Student: The target is a metal-binding protein from Endozoicomonas montiporae, possibly one domain of it, with this sequence: MQDSIHGHNVLNLIREHNQPVNIDELLTAISQHFGTESRFHTCSAEGLSADQLVELFLAKGKLVLENEQIHFVGCRCKH
The starting binder is an antibody Fv, numbered sequentially along each chain: VH: QVQLQQSGAELMKPGASVKISCKATGYSFRFHTIAWVKQRPGHGLEWIGEIRVLSGITNYNEKFKGKATFTADTSSNTAYMQLSSLTSEDSAVYYCARLHTGETGLDYWGQGTTLTVSS VL: DIQMTQTTSSLSASLGDRVTISCRASQDISDYLNWYQQKPDGTVKLLIYYASKLQSGVPSRFSGSGSGTDYSLTISNLEQEDIATYFCQQSDSYPLTFGGGTKLEIK

This is the structural model for those sequences.
């Protein structure tokens, strides 16, 4: 099976982009860095596409969407 | 501007099912969570549950499991709640609301849909 | 389930007054506390999130405070448009739960 990419690699990519970016820019950067056919996982989910991973991070508060721009919140926000 | 537009008032008989819609405009619908809230006089506000729109993952209040079913359609930017096996206890105003990213609050609410269940 | 208690169910005040509405959680909710305004026509707006953060577009006369289990909404310099019912709500754990509401009337 193809190796799955742990979602924290995407969070690291976001930190390196020196926020903020919009969702389309983020998805493009993920595709360019990891490949268009990559699958992602977290402790709680497997087999995620890039947009499903981003949705999960927004839902869990790892990322915040303000004025259509995403920024990394990481360890300090709600579990 | 963020807007949630709900379907109109419903008058239903006991035992029937109803589907309430919640159409979203003005934001990235597929990347947000939609919550559903019930309001009856004397019972305050009750969180029924929520749906993550893109993934379809749902979380239901135990009280409403088997009663409410959530779906979402990203092509029409519309979330739905179906209520089954209606009784008079289901008579209420029902709201949809957008969960702020980070699960910190319901930042925009629909106008409410009044459901009346009478024999 | 976390119970949210607003002991004052209704309260009356004059224009220009300062009003404080209390909310208590049955356990520590780590500032995951939101305040909502419901107008008489049923319209609901988020006022305050994360205990003290003001939602965009909400007048600065609204403020939130508290921590742990005890939280408050303060409305200074009351205006006619503030006639509403105010609900607290915790977002620390599922199921999400609301206080019973405090109806504010202006004399």
């Amino acid at each position: 099976m193809q190796d799955s990419i742990h979602g924290h690699n995407v969070l690291n990519l976001i930190r390196e982009h020196n926020q903020p970016v919009n969702i389309d820019e983020l998805l493009t950067a993920i595709s360019q860095h990891f490949g268009t056919e990559s699958r992602f996982h977290t402790c709680s989910a497997e087999g995620l596409s890039a947009d499903q991973l981003v949705e999960l991070f927004l839902a869990k508060g790892k990322l915040v969407l303000e004025n259509e721009q995403i920024h990394f919140v990481g360890c300090r926000c709600k579990h | 501007q963020v807007q949630l537009q709900q379907s109109g008032a419903e008058l239903m008989k006991p035992g029937a099912s109803v589907k309430i819609s919640c159409k979203a405009t003005g934001y990235s619908f597929r990347f947000h969570t939609i919550a559903w809230v019930k309001q009856r006089p004397g019972h305050g506000l009750e969180w029924i549950g929520e749906i993550r729109v893109l993934s379809g993952i749902t979380n239901y209040n135990e009280k409403f499991k088997g009663k409410a079913t959530f779906t979402a359609d990203t092509s029409s930017n519309t979330a739905y709640m179906q209520l089954s096996s209606l009784t008079s206890e289901d008579s209420a105003v029902y709201y949809c609301a957008r969960l702020h990213t980070g699960e910190t609050g319901l930042d925009y609410w629909g106008q409410g849909t009044t459901l009346t269940v009478s024999s | 389930d976390i119970q949210m208690t607003q002991t004052t169910s209704s309260l009356s005040a004059s224009l220009g007054d300062r009003v404080t509405i209390s909310c208590r959680a049955s356990q520590d909710i780590s500032d995951y506390l939101n305040w909502y305004q419901q107008k008489p026509d049923g319209t609901v707006k988020l006022l305050i999130y994360y205990a003290s953060k003001l939602q965009s577009g909400v007048p600065s006369r609204f403020s939130g405070s508290g921590s742990g289990t005890d939280y408050s909404l303060t409305i200074s310099n009351l205006e006619q448009e503030d006639i509403a019912t105010y609900f607290c709500q915790q977002s620390d754990s599922y199921p999400l739960t609301f206080g019973g509401g405090t109806k504010l009337e202006i004399k």
The structures and binding effects discussed here are all computed predictions, not measurements.

Student: Does pairing heavy-chain p.Phe31Trp with heavy-chain p.Gly102Asn do anything to binding at all?

Tutor: Yes, the pair is predicted to weaken it, so the starting design remains the template, our running best. Phe31, in CDR-H1, packs against the target's Ile23, Asp51, Val54, Glu55 and Leu58. Gly102, in CDR-H3, shares a backbone-to-backbone hydrogen bond with the target's Leu58. The variant has no reliably modelled pose. Trp is larger than Phe and may not fit the same space, but the two replacements aren't separated.

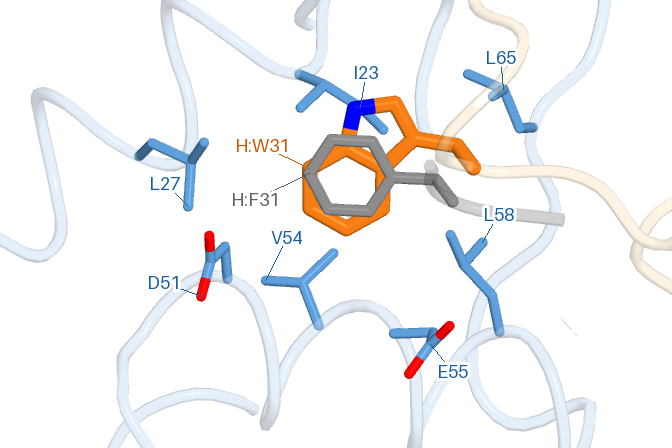
Heavy-chain p.Phe31Trp near the target's Ile23, Val54 and Leu58, with the old side chain gray, the new one orange and the target's residues blue. In every panel, a dashed line is a polar contact in that particular model; a bond that most other predictions lack is treated as absent in the text.

Student: How should the heavy-chain p.Arg30Gln variant be ranked against the template?

Tutor: Far below it, by prediction; the template stays. Arg30, in CDR-H1, only grazes the target's Leu27 and Glu55, and Gln30 can't be placed with confidence. This is a single replacement, so the drop belongs to position 30. Gln is polar but uncharged, and the likely cost is a positive charge facing an acidic surface.

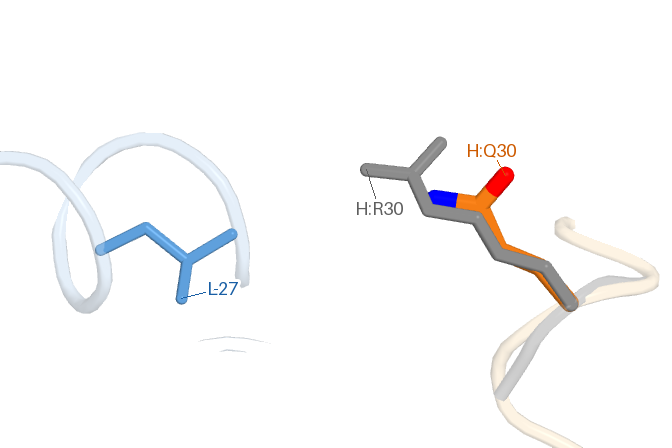
Heavy-chain p.Arg30Gln near the target's Leu27, with the variant laid onto the earlier pose.

Student: Would it be possible for you to tell me how binding shifts, if at all, when heavy-chain p.His100Lys is combined with light-chain p.Ser91Trp?

Tutor: It isn't predicted to shift appreciably, and the template is kept. His100, in CDR-H3, hydrogen-bonds to the target's Glu66; Lys100 makes no lasting contact, despite its opposite charge. In CDR-L3, Ser91 gives up a backbone hydrogen bond to the target's Lys78, and Trp91 packs against that residue instead. Light-chain Tyr32 also loses its hydrogen bond to the Lys78 backbone. Perhaps the gains and losses roughly cancel.

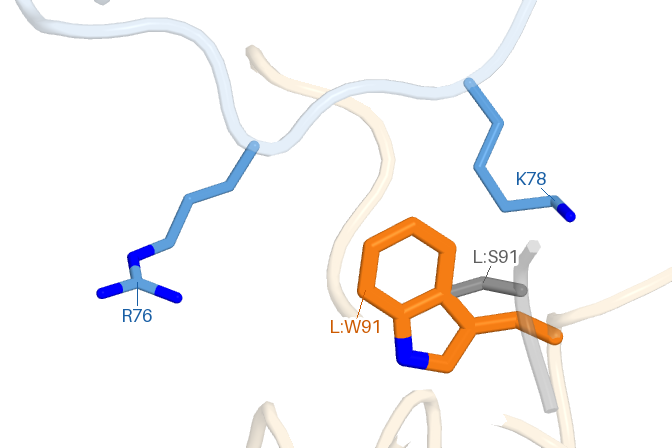
Light-chain p.Ser91Trp near the target's Arg76 and Lys78.

Student: Does replacing two CDR-H2 residues, heavy-chain p.Arg52Val and p.Leu54Val, affect binding?

Tutor: Yes, the prediction is a much weaker binder, and the template doesn't change. Arg52 packs on the target's Ala59, though close to the like-charged Lys60. Leu54 packs on Asp51, Gln52 and Glu55, and its backbone hydrogen-bonds to Glu55. No dependable pose emerges for the variant. Val is shorter than either original, so lost packing is a plausible cause, but the pair can't be split.

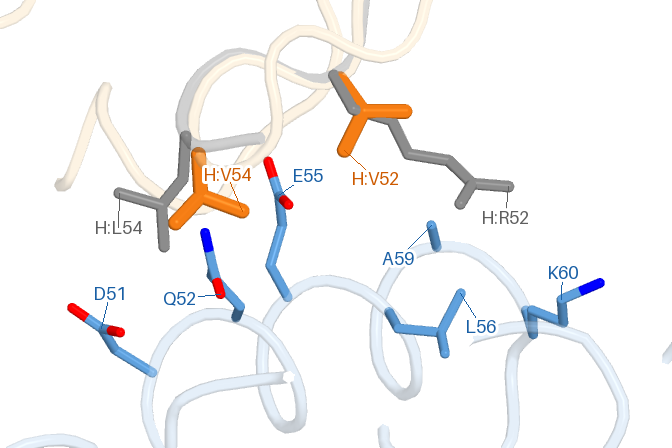
Heavy-chain p.Arg52Val and p.Leu54Val near the target's Asp51, Glu55 and Ala59, with the variant laid onto the earlier pose.

Student: How should the variant with heavy-chain p.Gly102Ser and p.Thr104Leu, both in CDR-H3, be ranked against the template?

Tutor: Above it, by prediction, so this variant becomes the new template. Gly102 loses its backbone hydrogen bond with the target's Leu58, and Ser102 only brushes Val64. Position 104 has no steady contact before or after. The gains lie elsewhere: heavy-chain Phe31 now also packs on Leu27, and Arg52 forms a salt bridge with Glu55 and is no longer close to Lys60. Val53 and Leu54 lose their backbone hydrogen bonds to Glu55. The new charge pairing may outweigh those losses, but the credit belongs to the pair.

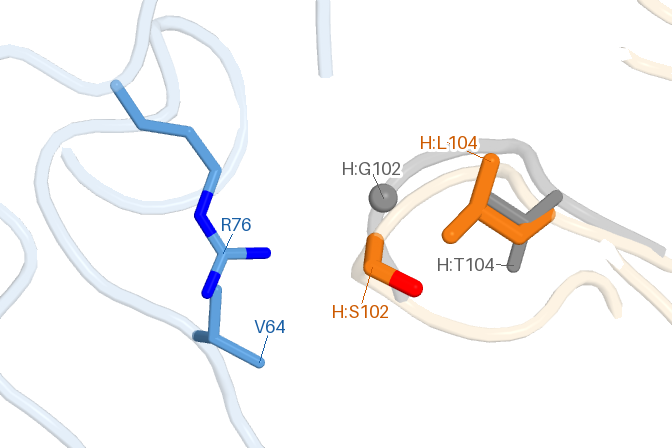
Heavy-chain p.Gly102Ser and p.Thr104Leu near the target's Val64 and Arg76, with the old binder laid onto the new pose.

Student: Could you tell me how binding shifts, if at all, with heavy-chain p.His32Ile plus light-chain p.Tyr50Gln?

Tutor: It's predicted to shift sharply downward, and the template is retained. His32, in CDR-H1, packs on the target's Leu65, while light-chain Tyr50, in CDR-L2, has no steady contact. Neither new residue is placed confidently. Ile is greasy enough to sit near Leu65, but it lacks an aromatic ring, which may matter here. The pair leaves that open.

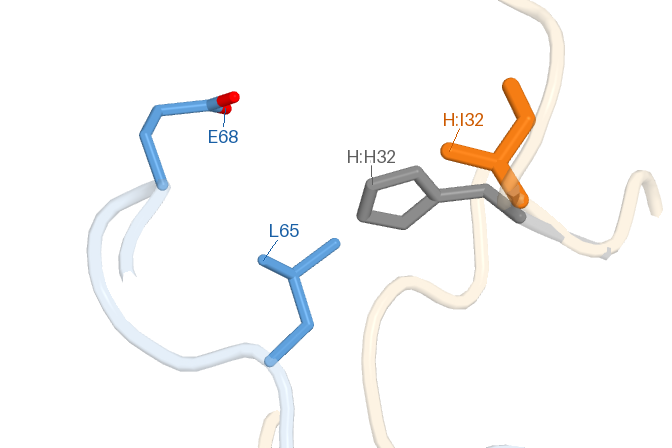
Heavy-chain p.His32Ile near the target's Leu65 and Glu68.

Student: Does the heavy-chain pair p.His32Tyr and p.Ser55Ala do anything to binding?

Tutor: Yes, it's expected to strengthen it, and this variant is the new template. Tyr32 still packs on the target's Leu65, so an aromatic ring is kept. In CDR-H2, both Ser55 and Ala55 merely skim Glu55. Elsewhere, heavy-chain Glu103 gains a salt bridge with the target's Arg76, and light-chain Ser91 a backbone hydrogen bond to Lys78. Those new contacts may account for the gain, though neither replacement can claim it alone.

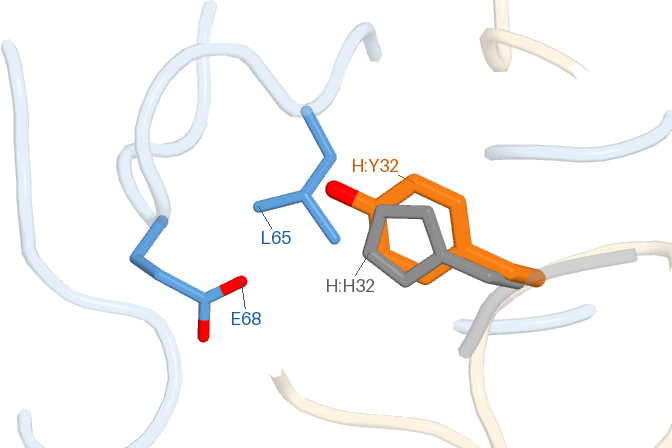
Heavy-chain p.His32Tyr near the target's Leu65 and Glu68.

Student: How should the heavy-chain p.Thr101Glu variant be ranked against the template?

Tutor: Far below it in the predictions, so the template stands. Thr101, in CDR-H3, uses its side chain to hydrogen-bond to the backbone of the target's Leu65. The model finds no trustworthy position for Glu101. Losing the small hydroxyl group is the likely problem, and with only one replacement the effect belongs to this position.

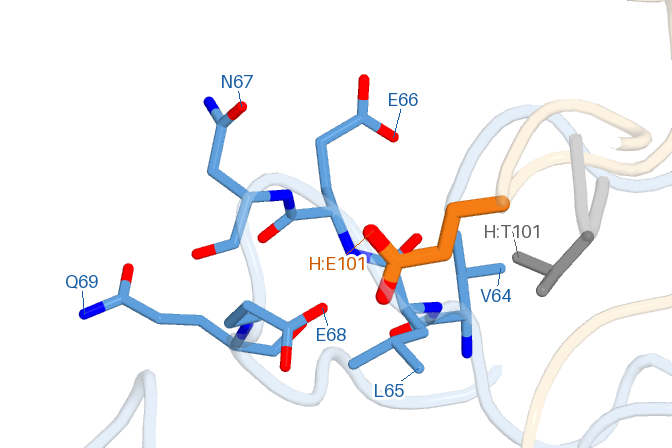
Heavy-chain p.Thr101Glu near the target's Leu65 and Glu66, with the variant laid onto the earlier pose.

Student: And how does binding shift, if at all, when heavy-chain p.Thr101Trp and p.Glu103Trp come together?

Tutor: Steeply downward, by prediction; the template is unchanged. Thr101 has that hydrogen bond to the Leu65 backbone, and Glu103 has its salt bridge with the target's Arg76. The variant yields no convincing pose. Trp can supply neither Thr's hydroxyl nor Glu's negative charge, which probably hurts, but the shares can't be divided.

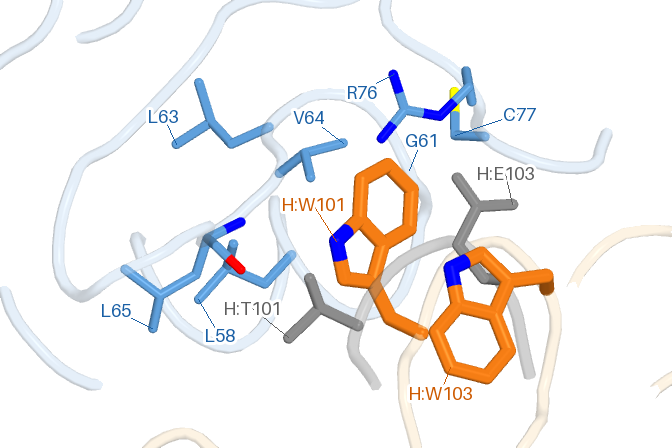
Heavy-chain p.Thr101Trp and p.Glu103Trp near the target's Leu65 and Arg76, with the variant laid onto the earlier pose.

Student: Does heavy-chain p.Ser102Val do anything to binding at all?

Tutor: Yes, it's predicted to weaken it severely, and the template stays. Ser102 hardly meets the target, just grazing Val64, and Val102 has no confident placement. The contacts don't explain so large a drop. Loss of Ser's polar hydroxyl is one possibility.

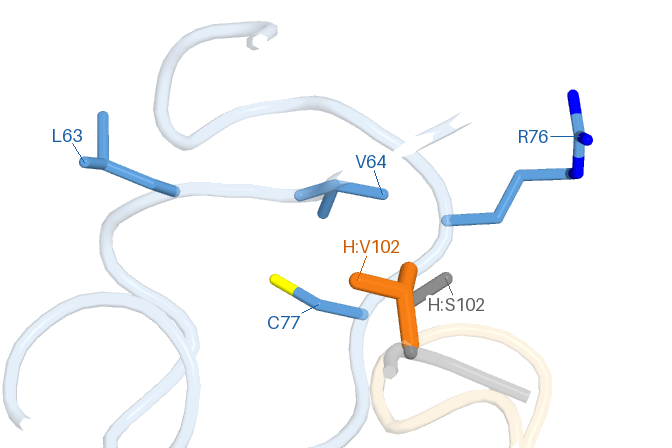
Heavy-chain p.Ser102Val near the target's Val64 and Arg76, with the variant laid onto the earlier pose.

Student: How should the heavy-chain p.His100Gln variant be ranked against the template?

Tutor: Above it, by prediction, and it becomes the new template. The replacement loses His100's hydrogen bond to the target's Glu66, and Gln100 finds no steady partner. Glu103's salt bridge with Arg76 and light-chain Ser91's hydrogen bond to Lys78 also go. In return, heavy-chain Phe31 packs on Leu65, and the Tyr32 side chain hydrogen-bonds to the Leu65 backbone. The benefit seems to be indirect, through better contacts in CDR-H1.

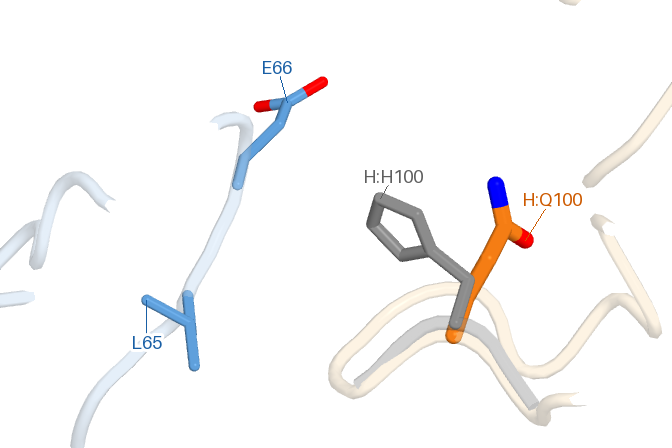
Heavy-chain p.His100Gln near the target's Leu65 and Glu66.

Student: What happens to binding, if anything, with heavy-chain p.Arg52Leu and p.Glu103Leu?

Tutor: It's predicted to fall a long way, so the template holds. Leu52 packs on the target's Glu55, Leu56 and Ala59, but Arg52's salt bridge with Glu55 is gone. Position 103 has no steady contact either way. Val53 and Leu54 regain backbone hydrogen bonds to Glu55, and Ala55 packs on Gln52. Against that, Ser28 loses its hydrogen bonds to Glu68, and Phe31 its packing on Leu27. Greasy contact probably doesn't replace the lost charge pairing, though two replacements are involved.

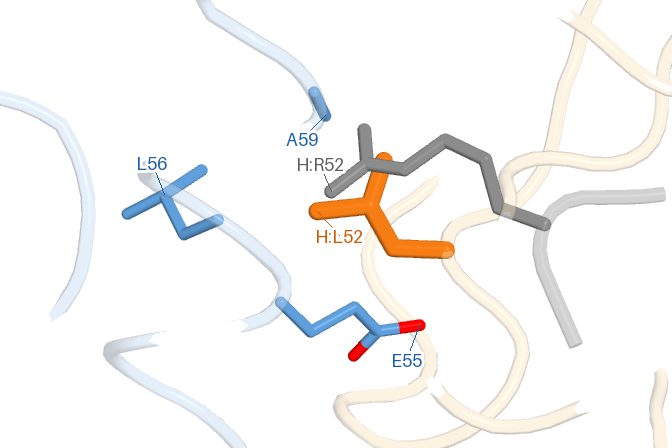
Heavy-chain p.Arg52Leu near the target's Glu55, Leu56 and Ala59.

Student: Does combining heavy-chain p.Ser28Tyr with p.Arg52Phe change binding?

Tutor: Yes, for much the worse, according to the predictions, and the template remains. Ser28, in CDR-H1, hydrogen-bonds to the target's Glu68 through both backbone and side chain. Arg52 pairs with Glu55 and packs on Ala59. Neither newcomer has a settled pose. Phe can't replace Arg's positive charge, a likely cost, but Tyr28 may be just as much to blame.

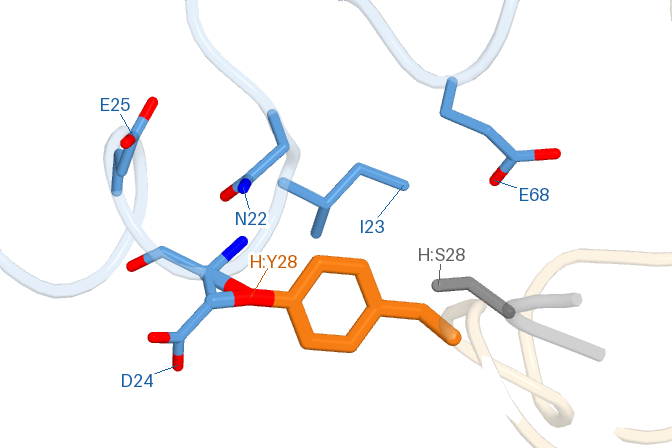
Heavy-chain p.Ser28Tyr near the target's Ile23 and Glu68.

Student: How should heavy-chain p.Arg52Lys with p.Thr101Ile be ranked against the template?

Tutor: Far below it, by prediction, with the template kept. Lys52 retains the positive charge that Arg52 uses against Glu55, yet the variant has no confident pose. Thr101 both packs on the target's Leu65 and hydrogen-bonds to its backbone; Ile has no hydroxyl to do the latter. That loss is a reasonable suspect, but Lys52 isn't cleared.

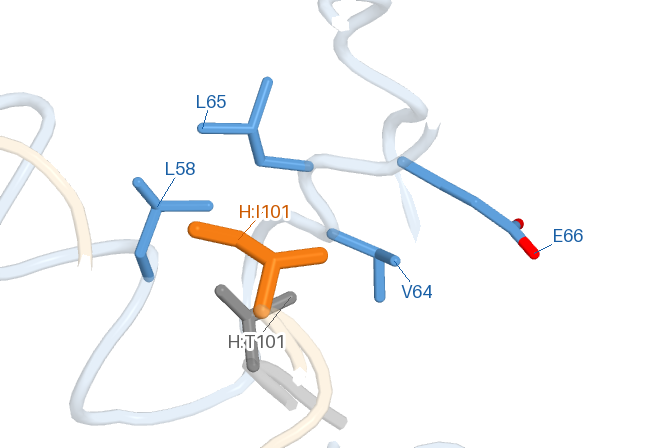
Heavy-chain p.Thr101Ile near the target's Leu65 and Glu66, with the variant laid onto the earlier pose.

Student: Can you say how binding shifts, if at all, with heavy-chain p.Arg30Tyr and p.Tyr32Gly?

Tutor: Strongly downward, by prediction; the template doesn't move. In this template, Arg30 forms a salt bridge with the target's Asp51, while Tyr32 packs on Leu65 and hydrogen-bonds to its backbone. The variant can't be posed reliably. Tyr30 lacks the charge and Gly32 has no side chain to offer, so both probably cost something.

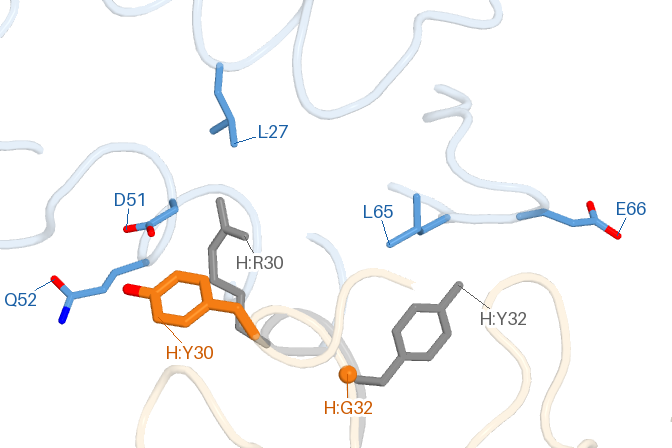
Heavy-chain p.Arg30Tyr and p.Tyr32Gly near the target's Asp51 and Leu65, with the variant laid onto the earlier pose.

Student: Does heavy-chain p.Ser28Lys do anything to binding?

Tutor: Yes, a large weakening is predicted, and the template stays. Ser28 makes its two kinds of hydrogen bond to the target's Glu68. A positive charge might look attractive there, yet Lys28 gets no confident pose. Lys is much bulkier than Ser, which may disturb a close fit.

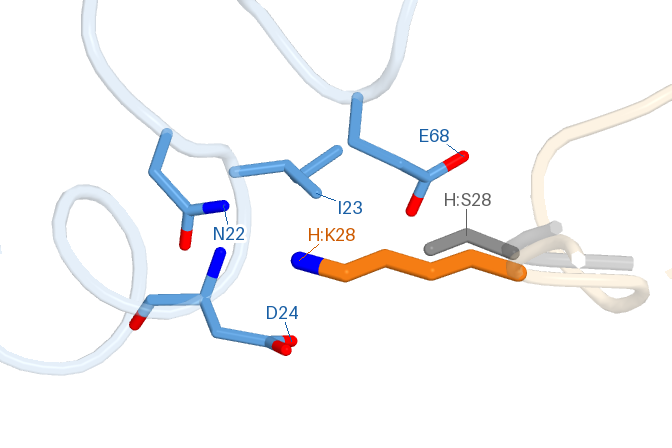
Heavy-chain p.Ser28Lys near the target's Ile23 and Glu68, with the variant laid onto the earlier pose.

Student: How should the light-chain p.Ser30Asp variant be ranked against the template?

Tutor: About level with it, by prediction, so the template is kept. Neither Ser30, in CDR-L1, nor Asp30 has a steady contact with the target, which fits the lack of effect.

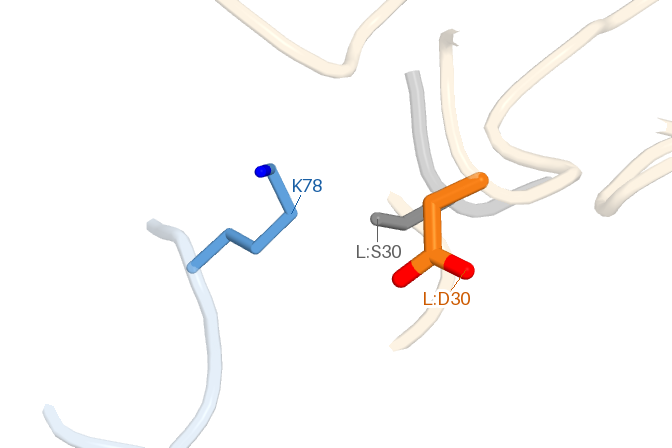
Light-chain p.Ser30Asp near the target's Lys78.

Student: Which design is best overall?

Tutor: The heavy-chain p.His100Gln variant, which also carries p.His32Tyr, p.Ser55Ala, p.Gly102Ser and p.Thr104Leu. It's predicted to bind far more strongly than the starting design, with a confidently modelled interface.
Its sequence: VH: QVQLQQSGAELMKPGASVKISCKATGYSFRFYTIAWVKQRPGHGLEWIGEIRVLAGITNYNEKFKGKATFTADTSSNTAYMQLSSLTSEDSAVYYCARLQTSELGLDYWGQGTTLTVSS VL: DIQMTQTTSSLSASLGDRVTISCRASQDISDYLNWYQQKPDGTVKLLIYYASKLQSGVPSRFSGSGSGTDYSLTISNLEQEDIATYFCQQSDSYPLTFGGGTKLEIK

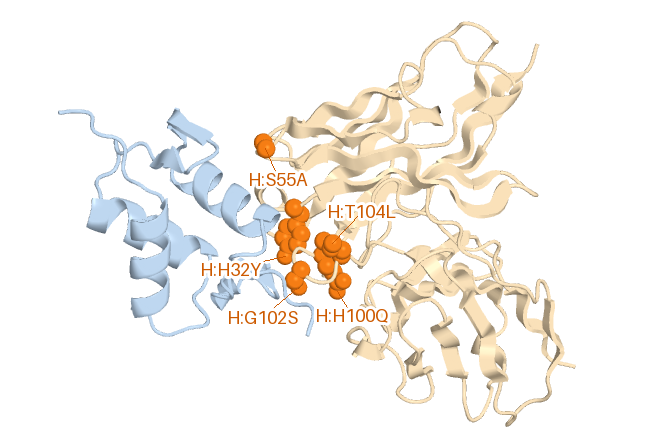
The whole final complex, target pale blue and binder pale orange, with side chains that differ from the start as orange spheres.

Student: So what does this target want from a binder?

Tutor: The predictions favor a heavy chain that fills a greasy patch and answers the acids around it. Phe31 is the centerpiece, packing on the target's Ile23, Leu27, Val54, Leu58 and Leu65, as well as Asp51 and Glu55. Keep it; the one larger ring tried there ranks worse, though alongside another replacement.

Around it, keep positive charge at position 30, where Arg pairs with Asp51 and uncharged Gln alone is very costly. Arg also looks best at 52, facing Glu55, but every replacement there came with a partner. Keep Ser28, small and polar, beside Glu68: Lys alone fails badly. Thr101 should keep its hydroxyl for the Leu65 backbone, since Glu alone is also very costly. An aromatic residue suits position 32, with Tyr favored over His, Ile and Gly, always in paired tests. Leu54 packs on Asp51, Gln52 and Glu55, and shortening it is risky, again on paired evidence.

Two positions matter without strong contacts of their own. Ser102 shouldn't become Val, and Gln100 is favored over His even though it gives up a hydrogen bond. Counting contacts at the edited residue alone can therefore mislead. The light-chain changes at 30 and 91 bring no predicted gain, the latter tested only with a partner, so the heavy chain deserves the most care.